# Editing an antibody Fv against a Bacillales glutaredoxin

The target was a glutaredoxin from Bacillales.

Target sequence: MAEVNVILWSREGCQACRQTKAYLKEKGYAYSNIDVEGKDFLRDVLELKYGIRHVPVIEIGRDGVYEAVLDGDPNRIEALLAGYRTEGKPAGV

Starting Fv, with each chain numbered sequentially: VH: EVQLVQSGAEVKKPGESLKISCKGSGYDFTDYWLGWVRQMPGKGLEWMGIILPALSETRYSPSFQGQVTISADKSITTAYLQWSSLKASDTAMYYCARTLDKGDSYGFGLWGQGTLVTVSS VL: DIVMTQTPLSSPVTLGQPASISCRSSQSLQAGDLNNVLSWLQQRPGQPPRLLIYEATNRFSGVPDRFSGSGAGTDFTLKISRVEAEDVGVYYCMQSFQSPYTFGGGTKVEIK

The two are predicted to dock like this:
């Protein structure tokens, strides 16, 4: 029930990607990495899903249903994660 | 020779259907995104959407979502733009264009000659 | 949607003199690992558009070196160092940074 997946689309040599990894590590958020380096098909997937081709992209969700953070905003990451915690437990119980 | 060749000009009445084509040749059709661009008489350019023929997957401009259908037939290296019911406001020149690179950035490096669609009673 | 604003609307130029066209985007065309996903197109009278510049500064194959692009972020410029008669037409900037892709309103270059 509280199992949420965090997926990071990234590449080596991307400063914003390194900053995002550092943030996730600092917060203790486990994540799976999708490396787009030299793999144009993976950027095509981002274009199809979200209309952009840049990384980093953070997907948060479970059971095949994900929402994305496209600009690396930590507030958006936290808001999405908080939503899954609330969904799994009644508020104030 | 790498080229995009579009179907000929069309004269139609409001309410009629239409399907225009864009045939790519001289390159691997499935490797590149292909877009459609509208130019109304005396006006600028408008992006309508793009298709990735390898997956037959599209992205539409919100202004054209539900107004047109973009499709492709890989076996004959042809993309299509289709209306189920034309309006007079659909009168325009329509261009297909292929992306420059299947990599990181999009410029439209290859353009068809255009298809003039005239819709009038 | 990203709004692309071009100036001037019309640029009448004496043959052999420079022309400069400005394009401003409503948000940065640079995020994450992609930079300045902006193109310049030329449309000669009665012809389809053709690509001049991609990624803000890169000249497309076969484009004369009198055409150059510059700028970053939200402010971009196309320059023609010495305008020739064949340069008459309408010039568009286009962002393909994010969907929907959008064009500037166009700048007409004409010989005075």
């Amino acid at each position: 029930m509280a199992e949420v997946n965090v997926i990071l689309w990234s590449r080596e040599g991307c400063q914003a990607c390194r900053q995002t990894k550092a943030y996730l590590k600092e917060k203790g958020y486990a994540y799976s990495n999708i490396d787009v380096e030299g793999k144009d098909f993976l950027r095509d997937v981002l274009e199809l899903k979200y209309g952009i081709r840049h990384v980093p992209v953070i997907e948060i969700g479970r059971d095949g249903v994900y929402e994305a953070v496209l600009d690396g905003d930590p507030n958006r990451i936290e808001a999405l994660l908080a939503g899954y915690r609330t969904e799994g437990k009644p508020a104030g119980v | 020779e790498v080229q995009l060749v579009q179907s000929g000009a069309e004269v139609k009445k409001p309410g009629e259907s239409l399907k225009i084509s864009c045939k790519g040749s001289g390159y691997d059709f499935t490797d590149y995104w292909l877009g459609w661009v509208r130019q109304m008489p005396g006006k600028g350019l408008e992006w309508m959407g793009i298709i990735l023929p390898a997956l037959s997957e599209t992205r539409y401009s919100p202004s054209f979502q539900g107004q047109v259908t973009i499709s492709a037939d890989k076996s004959i290296t042809t993309a299509y733009l289709q209306w189920s019911s034309l309006k007079a406001s659909d009168t325009a020149m329509y261009y297909c264009a292929r992306t420059l690179d299947k990599g990181d950035s999009y410029g439209f490096g290859l353009w068809g000659q255009g298809t003039l669609v005239t819709v009038s009673s | 949607d990203i709004v692309m604003t071009q100036t001037p609307l019309s640029s009448p130029v004496t043959l052999g003199q420079p022309a400069s066209i400005s394009c401003r985007s409503s948000q940065s065309l640079q995020a994450g690992d992609l930079n300045n996903v902006l193109s310049w197109l030329q449309q000669r009278p009665g012809q389809p558009p053709r690509l001049l510049i991609y990624e803000a500064t890169n000249r497309f194959s076969g484009v004369p070196d009198r055409f150059s692009g510059s700028g970053a972020g939200t402010d971009f410029t196309l320059k023609i160092s010495r305008v020739e008669a064949e340069d008459v037409g309408v010039y568009y900037c286009m962002q393909s940074f994010q969907s929907p892709y959008t064009f500037g309103g166009g700048t007409k270059v004409e010989i005075k």

All structures and outcomes described here were predicted by computation, and none was confirmed by experiment.

## 1. Heavy Trp33→Asn

Heavy Trp33→Asn, when compared with the starting design, produced much tighter predicted binding. In CDR-H1, the tryptophan had hydrogen-bonded to target Asp44 and lain against target Asp44, Glu47 and Leu48. Asparagine kept only the hydrogen bond, while heavy Leu52 gained contact with target Leu48, and heavy Leu55 with target Asp44 and Val45. Removing the bulky ring may have let CDR-H2 settle against this helix. The candidate became the template, the design on which further edits were made.

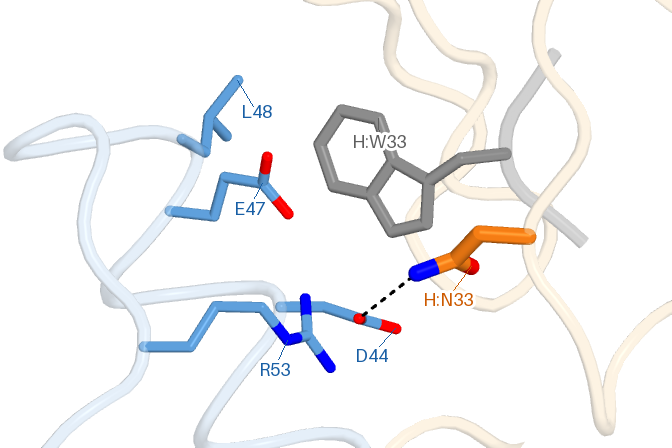
Heavy Trp33→Asn, with the old side chain in gray, the new one in orange, and target Asp44, Glu47, Leu48 and Arg53 in blue. Dashes in these pictures mark polar contacts in a single prediction; the text goes by what most predictions agree on, which may be fewer bonds.

## 2. Heavy Glu57→Trp + heavy Asp104→Gln

With heavy Glu57→Trp + heavy Asp104→Gln, recognition of the target was predicted to deteriorate sharply. The CDR-H2 tryptophan reached target Val45 as well as Leu48, but the neutral glutamine in CDR-H3 gave up a salt bridge to target Arg43. Heavy Lys102 also lost its salt bridge to target Asp44 and its backbone hydrogen bond to target Arg53. The added nonpolar contact apparently could not repay these losses, and the template was retained.

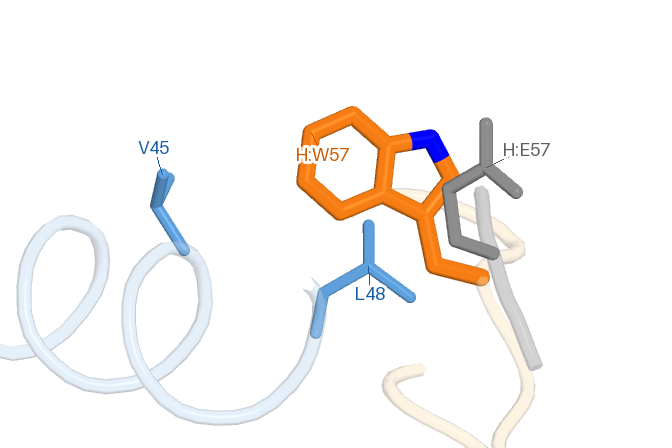
Heavy Glu57→Trp beside target Val45 and Leu48.

## 3. Heavy Leu55→Lys + heavy Tyr106→Gln

Heavy Leu55→Lys + heavy Tyr106→Gln was flagged by the prediction as probably far looser than the template. Leucine had rested on target Asp44 and Val45, whereas lysine found no lasting partner. In CDR-H3, glutamine still touched target Arg53 but lacked the tyrosine's hydrogen bonds to target Glu47 and Arg53. Both edits removed contacts, so neither could be blamed alone.

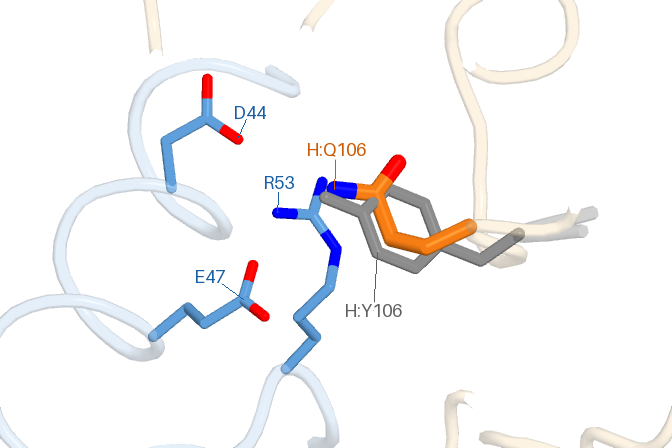
Heavy Tyr106→Gln with target Asp44, Glu47 and Arg53.

## 4. Light Ala31→Tyr

Light Ala31→Tyr rendered the Fv less potent in predicted binding. Like alanine, the larger CDR-L1 side chain met only target His54. Nearby, light Asp33 lost its salt bridge to target Arg11, although the heavy chain gained some contacts. In this template, accommodating the ring seemed to disturb a useful charge pair, and the edit was set aside.

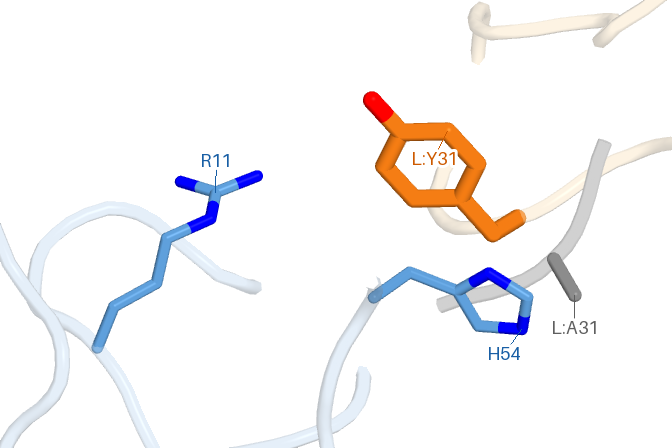
Light Ala31→Tyr with target Arg11 and His54.

## 5. Heavy Arg59→His

All told, the heavy Arg59→His candidate was predicted to bind about as well as the template. Histidine preserved this CDR-H2 position's contact with target Glu47, but neither its contact with target Gly51 nor its hydrogen bond to the backbone of target Leu48. Heavy Tyr106 also lost its hydrogen bond to target Glu47. These interactions were perhaps dispensable, or offset by heavy Leu55 reaching target Phe41. Arginine was kept.

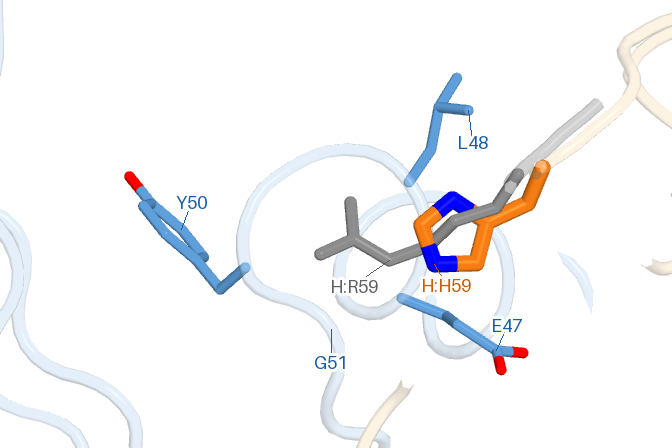
Heavy Arg59→His with target Glu47, Leu48, Tyr50 and Gly51.

## 6. Heavy Lys102→Asp + light Asp33→Phe

Heavy Lys102→Asp + light Asp33→Phe produced far looser predicted binding than the template. The candidate could not be placed reliably on the target, leaving only the old contacts as evidence. Heavy Lys102 had paired with target Asp44, while light Asp33 had formed salt bridges to target Arg11 and Arg43 and hydrogen bonds to the backbone of target Val55. Reversing one charge and removing the other plausibly spoiled the electrostatic match on both chains.

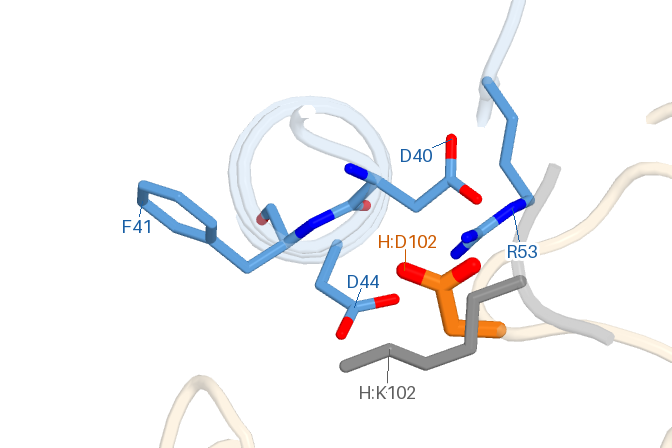
Heavy Lys102→Asp, overlaid on the template's pose, with target Asp40, Phe41, Asp44 and Arg53.

## 7. Heavy Asn33→Asp + heavy Glu57→Asp

Once heavy Asn33→Asp + heavy Glu57→Asp was made, predicted recognition deteriorated greatly, and no trustworthy arrangement of the complex emerged. Asparagine had hydrogen-bonded to target Asp44, which an aspartate would be expected to repel. The shorter side chain at heavy position 57 might also have fitted target Leu48 less well, but the effects were not separated.

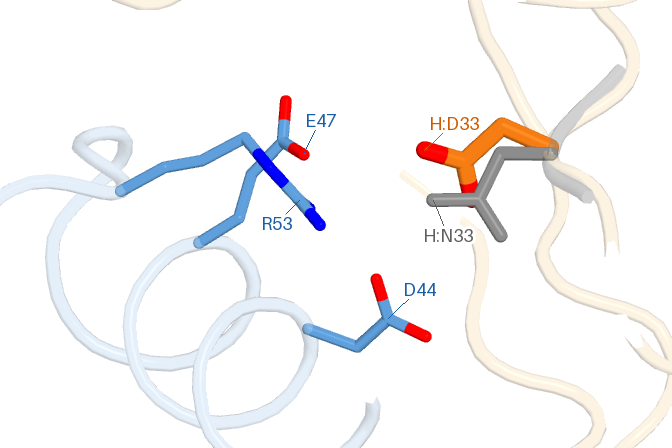
Heavy Asn33→Asp, overlaid on the template's pose, with target Asp44, Glu47 and Arg53.

## 8. Heavy Tyr106→Phe + light Ser99→Glu

Heavy Tyr106→Phe + light Ser99→Glu was computed to be probably much looser than the template. Lacking the hydroxyl, phenylalanine lost the hydrogen bonds to target Glu47 and Arg53 and held no stable contact. In CDR-L3, glutamate kept the backbone hydrogen bond with target Gly51, but replaced serine's hydrogen bond to target Glu47 with a nearby negative charge. Both changes likely made the site less hospitable to that carboxylate.

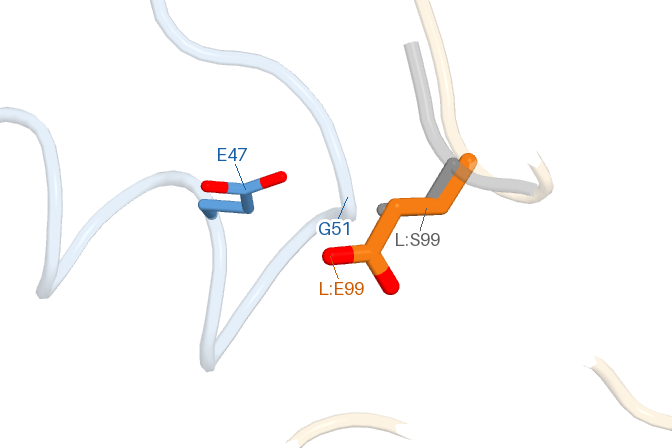
Light Ser99→Glu beside target Glu47 and Gly51.

## 9. Heavy Asn33→Ser + heavy Lys102→Tyr

Heavy Asn33→Ser + heavy Lys102→Tyr made the Fv a far less potent binder in the prediction, and its position on the target was uncertain. Serine may have been too short to reproduce asparagine's hydrogen bond to target Asp44, and tyrosine could not supply lysine's salt bridge to the same residue.

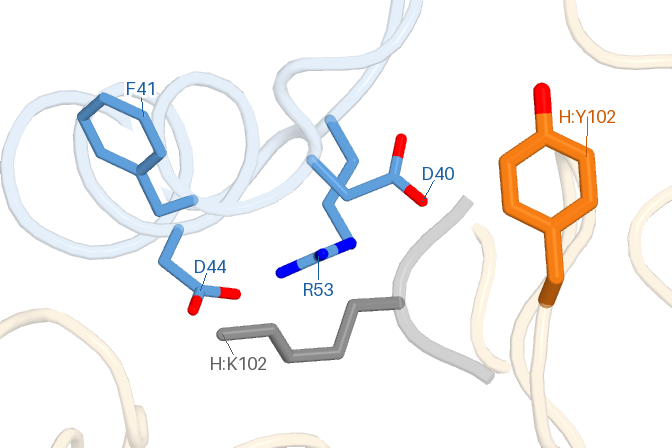
Heavy Lys102→Tyr, overlaid on the template's pose, with target Asp40, Phe41, Asp44 and Arg53.

## 10. Heavy Ile50→Asn + light Asp33→Ile

Overall, the heavy Ile50→Asn + light Asp33→Ile candidate was expected to bind much more weakly, and it yielded no dependable model of the complex. Heavy Ile50, in CDR-H2, had only grazed target Glu47, whereas light Asp33 had engaged target Arg11, Cys14, Arg43 and Val55. Loss of the carboxylate was therefore the likelier cause, though it was not tested alone.

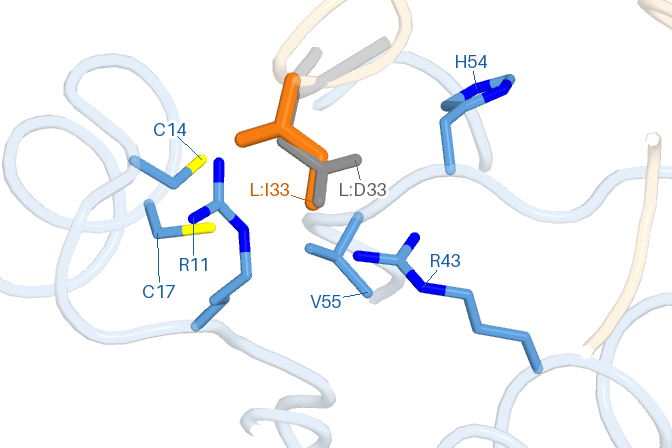
Light Asp33→Ile, overlaid on the template's pose, with target Arg11, Cys14, Arg43 and Val55.

## 11. Heavy Ile50→Leu + heavy Thr99→Arg

Heavy Ile50→Leu + heavy Thr99→Arg, when compared with the template, produced tighter predicted binding. Leucine brushed target Glu47 much as isoleucine had. In CDR-H3, where threonine had made no lasting contact, arginine lay against target Arg53. Their charges were alike, but guanidinium groups can stack, particularly near acidic residues. Heavy Leu55 also gained target Leu48.

Against these gains, heavy Lys102 lost its bonds to target Asp44 and Arg53, and heavy Tyr106 its hydrogen bond to target Glu47, so the contacts only partly explained the result. Both edits entered the template.

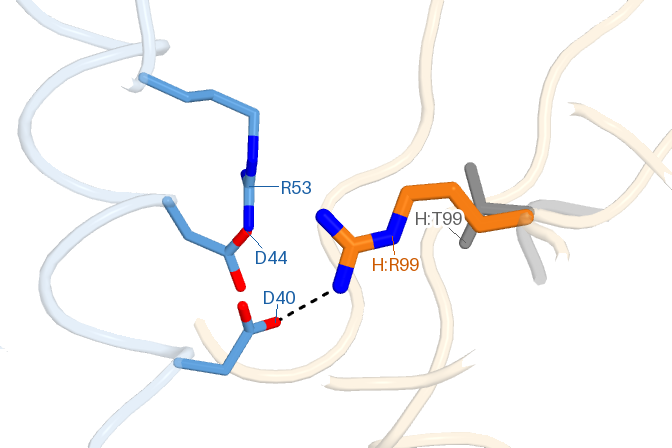
Heavy Thr99→Arg with target Asp40, Asp44 and Arg53.

## 12. Heavy Leu55→Lys + light Gln98→Arg

With heavy Leu55→Lys + light Gln98→Arg, recognition was predicted to deteriorate relative to the new template. Lysine again failed to replace leucine's contacts, here with target Asp44, Val45 and Leu48. The CDR-L3 arginine touched target Ile52 as glutamine had, while light Ser99 lost its hydrogen bond to target Glu47. Together with candidate 3, this suggested that the target helix preferred a nonpolar partner at heavy position 55.

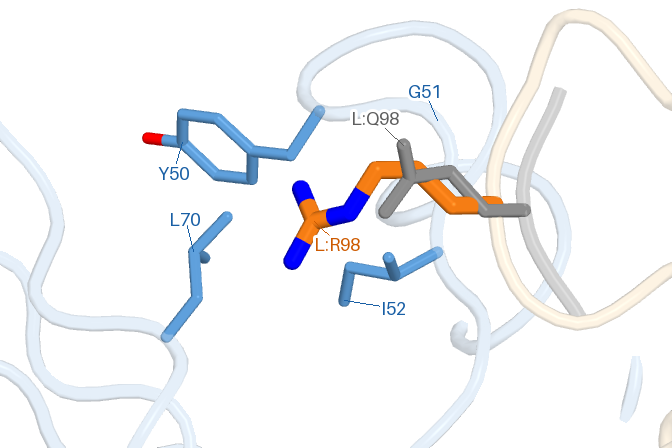
Light Gln98→Arg with target Tyr50, Gly51, Ile52 and Leu70.

## 13. Light Gly32→Ser + light Gln98→Leu

Light Gly32→Ser + light Gln98→Leu was flagged in modelling as probably far looser than the template. Serine hydrogen-bonded to the backbone of target Val55, which glycine had only skimmed. However, light Asp33 lost its backbone-to-backbone bond with that residue, and light Leu34 parted from target Arg53. The new leucine also made only faint contact with target Ile52. Glycine may have permitted a CDR-L1 shape that served its neighbours better.

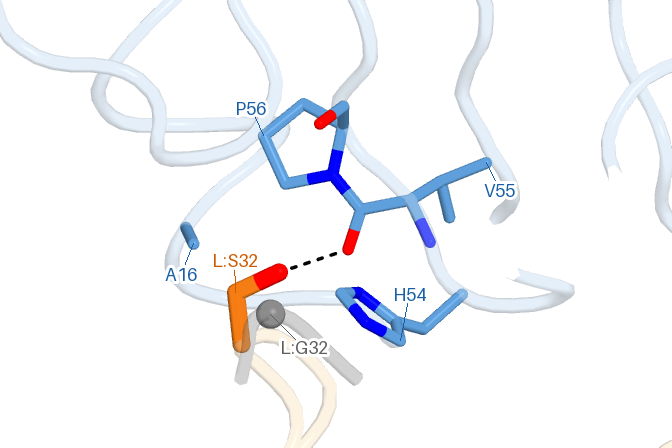
Light Gly32→Ser with target Ala16, His54, Val55 and Pro56.

## 14. Light Asp33→Gln + light Phe97→His

Light Asp33→Gln + light Phe97→His rendered the Fv much less potent in computed binding. Glutamine still touched target Cys14 and bonded to the backbone of target Gly13, but the salt bridges to target Arg11 and Arg43 and the hydrogen bonds to target Val55 disappeared. Histidine, in CDR-L3, met target His54 more firmly than phenylalanine had. As in candidates 6 and 10, the missing aspartate was the main suspect.

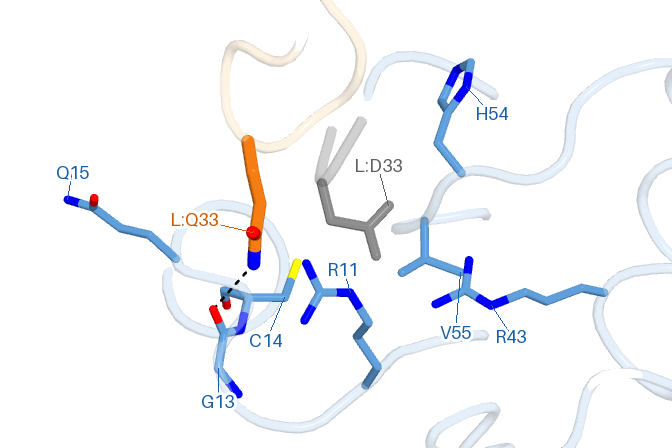
Light Asp33→Gln with target Arg11, Gly13, Cys14, Arg43 and Val55.

## 15. Heavy Glu57→Asp + heavy Lys102→Asp

All told, the heavy Glu57→Asp + heavy Lys102→Asp candidate was predicted to bind far more weakly. The contacts offered little explanation: heavy Asp57 still met target Leu48, and heavy Asp102 rested against target Asp40, which lysine had scarcely reached. Repulsion from this acidic part of the helix was one possible cause.

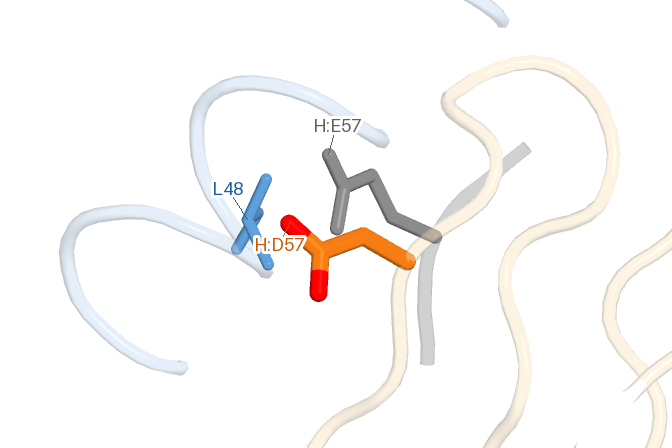
Heavy Glu57→Asp beside target Leu48.

## 16. Light Ala31→Glu

Light Ala31→Glu produced much looser predicted binding than the template. Alanine had sat against target His54, but the glutamate candidate could not be positioned with any certainty. A negative charge may have been unwelcome here, although no new contacts were available to support that inference.

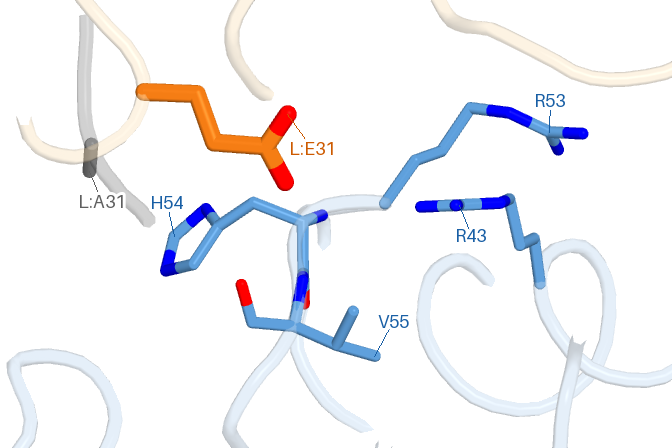
Light Ala31→Glu, overlaid on the template's pose, with target Arg43, Arg53, His54 and Val55.

## 17. Heavy Asn33→Arg + heavy Leu52→Val

When heavy Asn33→Arg + heavy Leu52→Val was made, predicted recognition deteriorated. Arginine exchanged asparagine's hydrogen bond for salt bridges to target Asp40, Asp44 and Glu47, while approaching the like charge of target Arg53. Valine preserved leucine's contacts with target Asp44 and Leu48, but heavy Leu55 lost its hold on target Asp44, Val45 and Leu48. As with the original tryptophan, a large residue at heavy position 33 may have kept part of CDR-H2 off the helix.

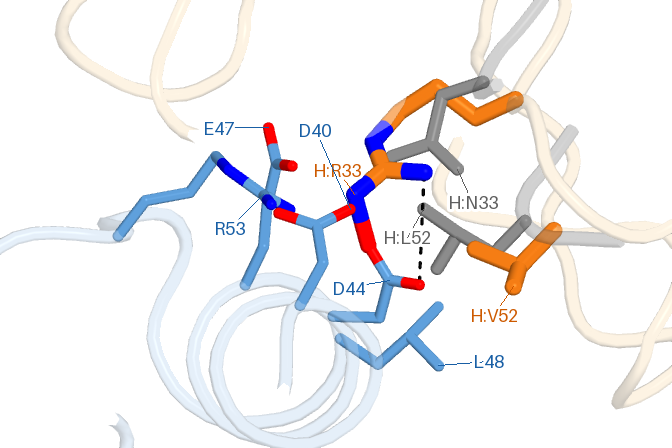
Heavy Asn33→Arg + heavy Leu52→Val with target Asp40, Asp44, Glu47, Leu48 and Arg53.

## 18. Heavy Asp104→Lys + light Ala31→Tyr

Heavy Asp104→Lys + light Ala31→Tyr was flagged by the prediction as probably tighter than the template. This time tyrosine extended beyond target His54 to Pro56 and Asp71, and hydrogen-bonded to the backbones of target Asp71 and Gly72. Heavy Asp104 had by now retained only slight contact with target Arg43, so replacing it perhaps cost little, even though lysine lay near the positive target Arg11.

The same tyrosine had fared worse in candidate 4. Its value seemed to depend on the accompanying lysine, the edits from candidate 11, or both. The pair was carried forward.

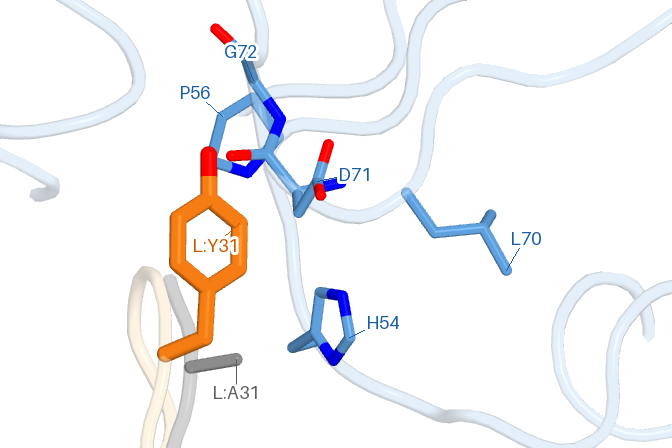
Light Ala31→Tyr with target His54, Pro56, Leu70, Asp71 and Gly72.

## The final design and the target's preferences

Candidate 18 was the best design, with predicted binding far stronger than at the start and a confidently modelled interface. It carried heavy Trp33→Asn + heavy Ile50→Leu + heavy Thr99→Arg + heavy Asp104→Lys + light Ala31→Tyr.

Final Fv: VH: EVQLVQSGAEVKKPGESLKISCKGSGYDFTDYNLGWVRQMPGKGLEWMGLILPALSETRYSPSFQGQVTISADKSITTAYLQWSSLKASDTAMYYCARRLDKGKSYGFGLWGQGTLVTVSS VL: DIVMTQTPLSSPVTLGQPASISCRSSQSLQYGDLNNVLSWLQQRPGQPPRLLIYEATNRFSGVPDRFSGSGAGTDFTLKISRVEAEDVGVYYCMQSFQSPYTFGGGTKVEIK

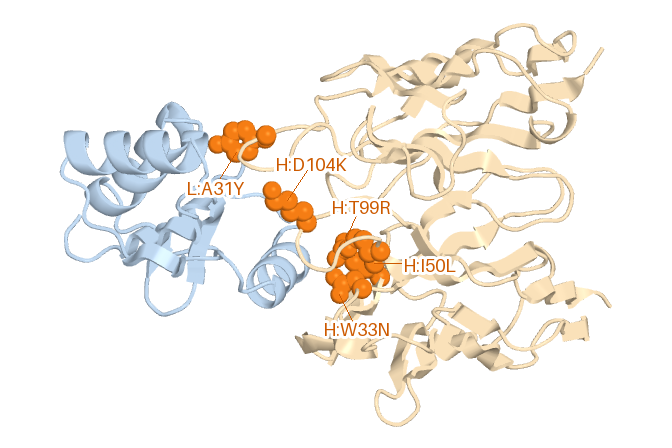
The final complex, with the target in pale blue, the Fv in pale orange, and side chains that differ from the start as orange spheres.

Along the target helix bearing Asp44, Val45, Glu47 and Leu48, the predictions favored a compact, neutral hydrogen-bonding residue at heavy position 33, beside nonpolar heavy Leu52 and Leu55. They also favored heavy Leu50 together with heavy Arg99. In the final complex both met target Glu47, the arginine through a salt bridge, and light Tyr101 added a hydrogen bond. Heavy position 59 accepted arginine or histidine.

At the target's loops, the favored designs kept light Asp33 to engage target Arg11, the backbone of Val55 and the nearby helical Arg43. They also retained flexible light Gly32 and small, polar light Ser99, the latter bonded through its backbone to target Gly51. Tyrosine at light position 31 was favored only in the setting where it reached target Asp71 and Gly72.

The predictions argued against new acidic side chains at heavy positions 33 and 102 or light positions 31 and 99, against bulk at heavy position 33, against lysine at heavy position 55, and against replacing light Asp33. Most of these preferences were inferred from paired edits. Throughout, a new contact tended not to help when it came at the expense of the leucine contacts along the helix or the polar network around light Asp33.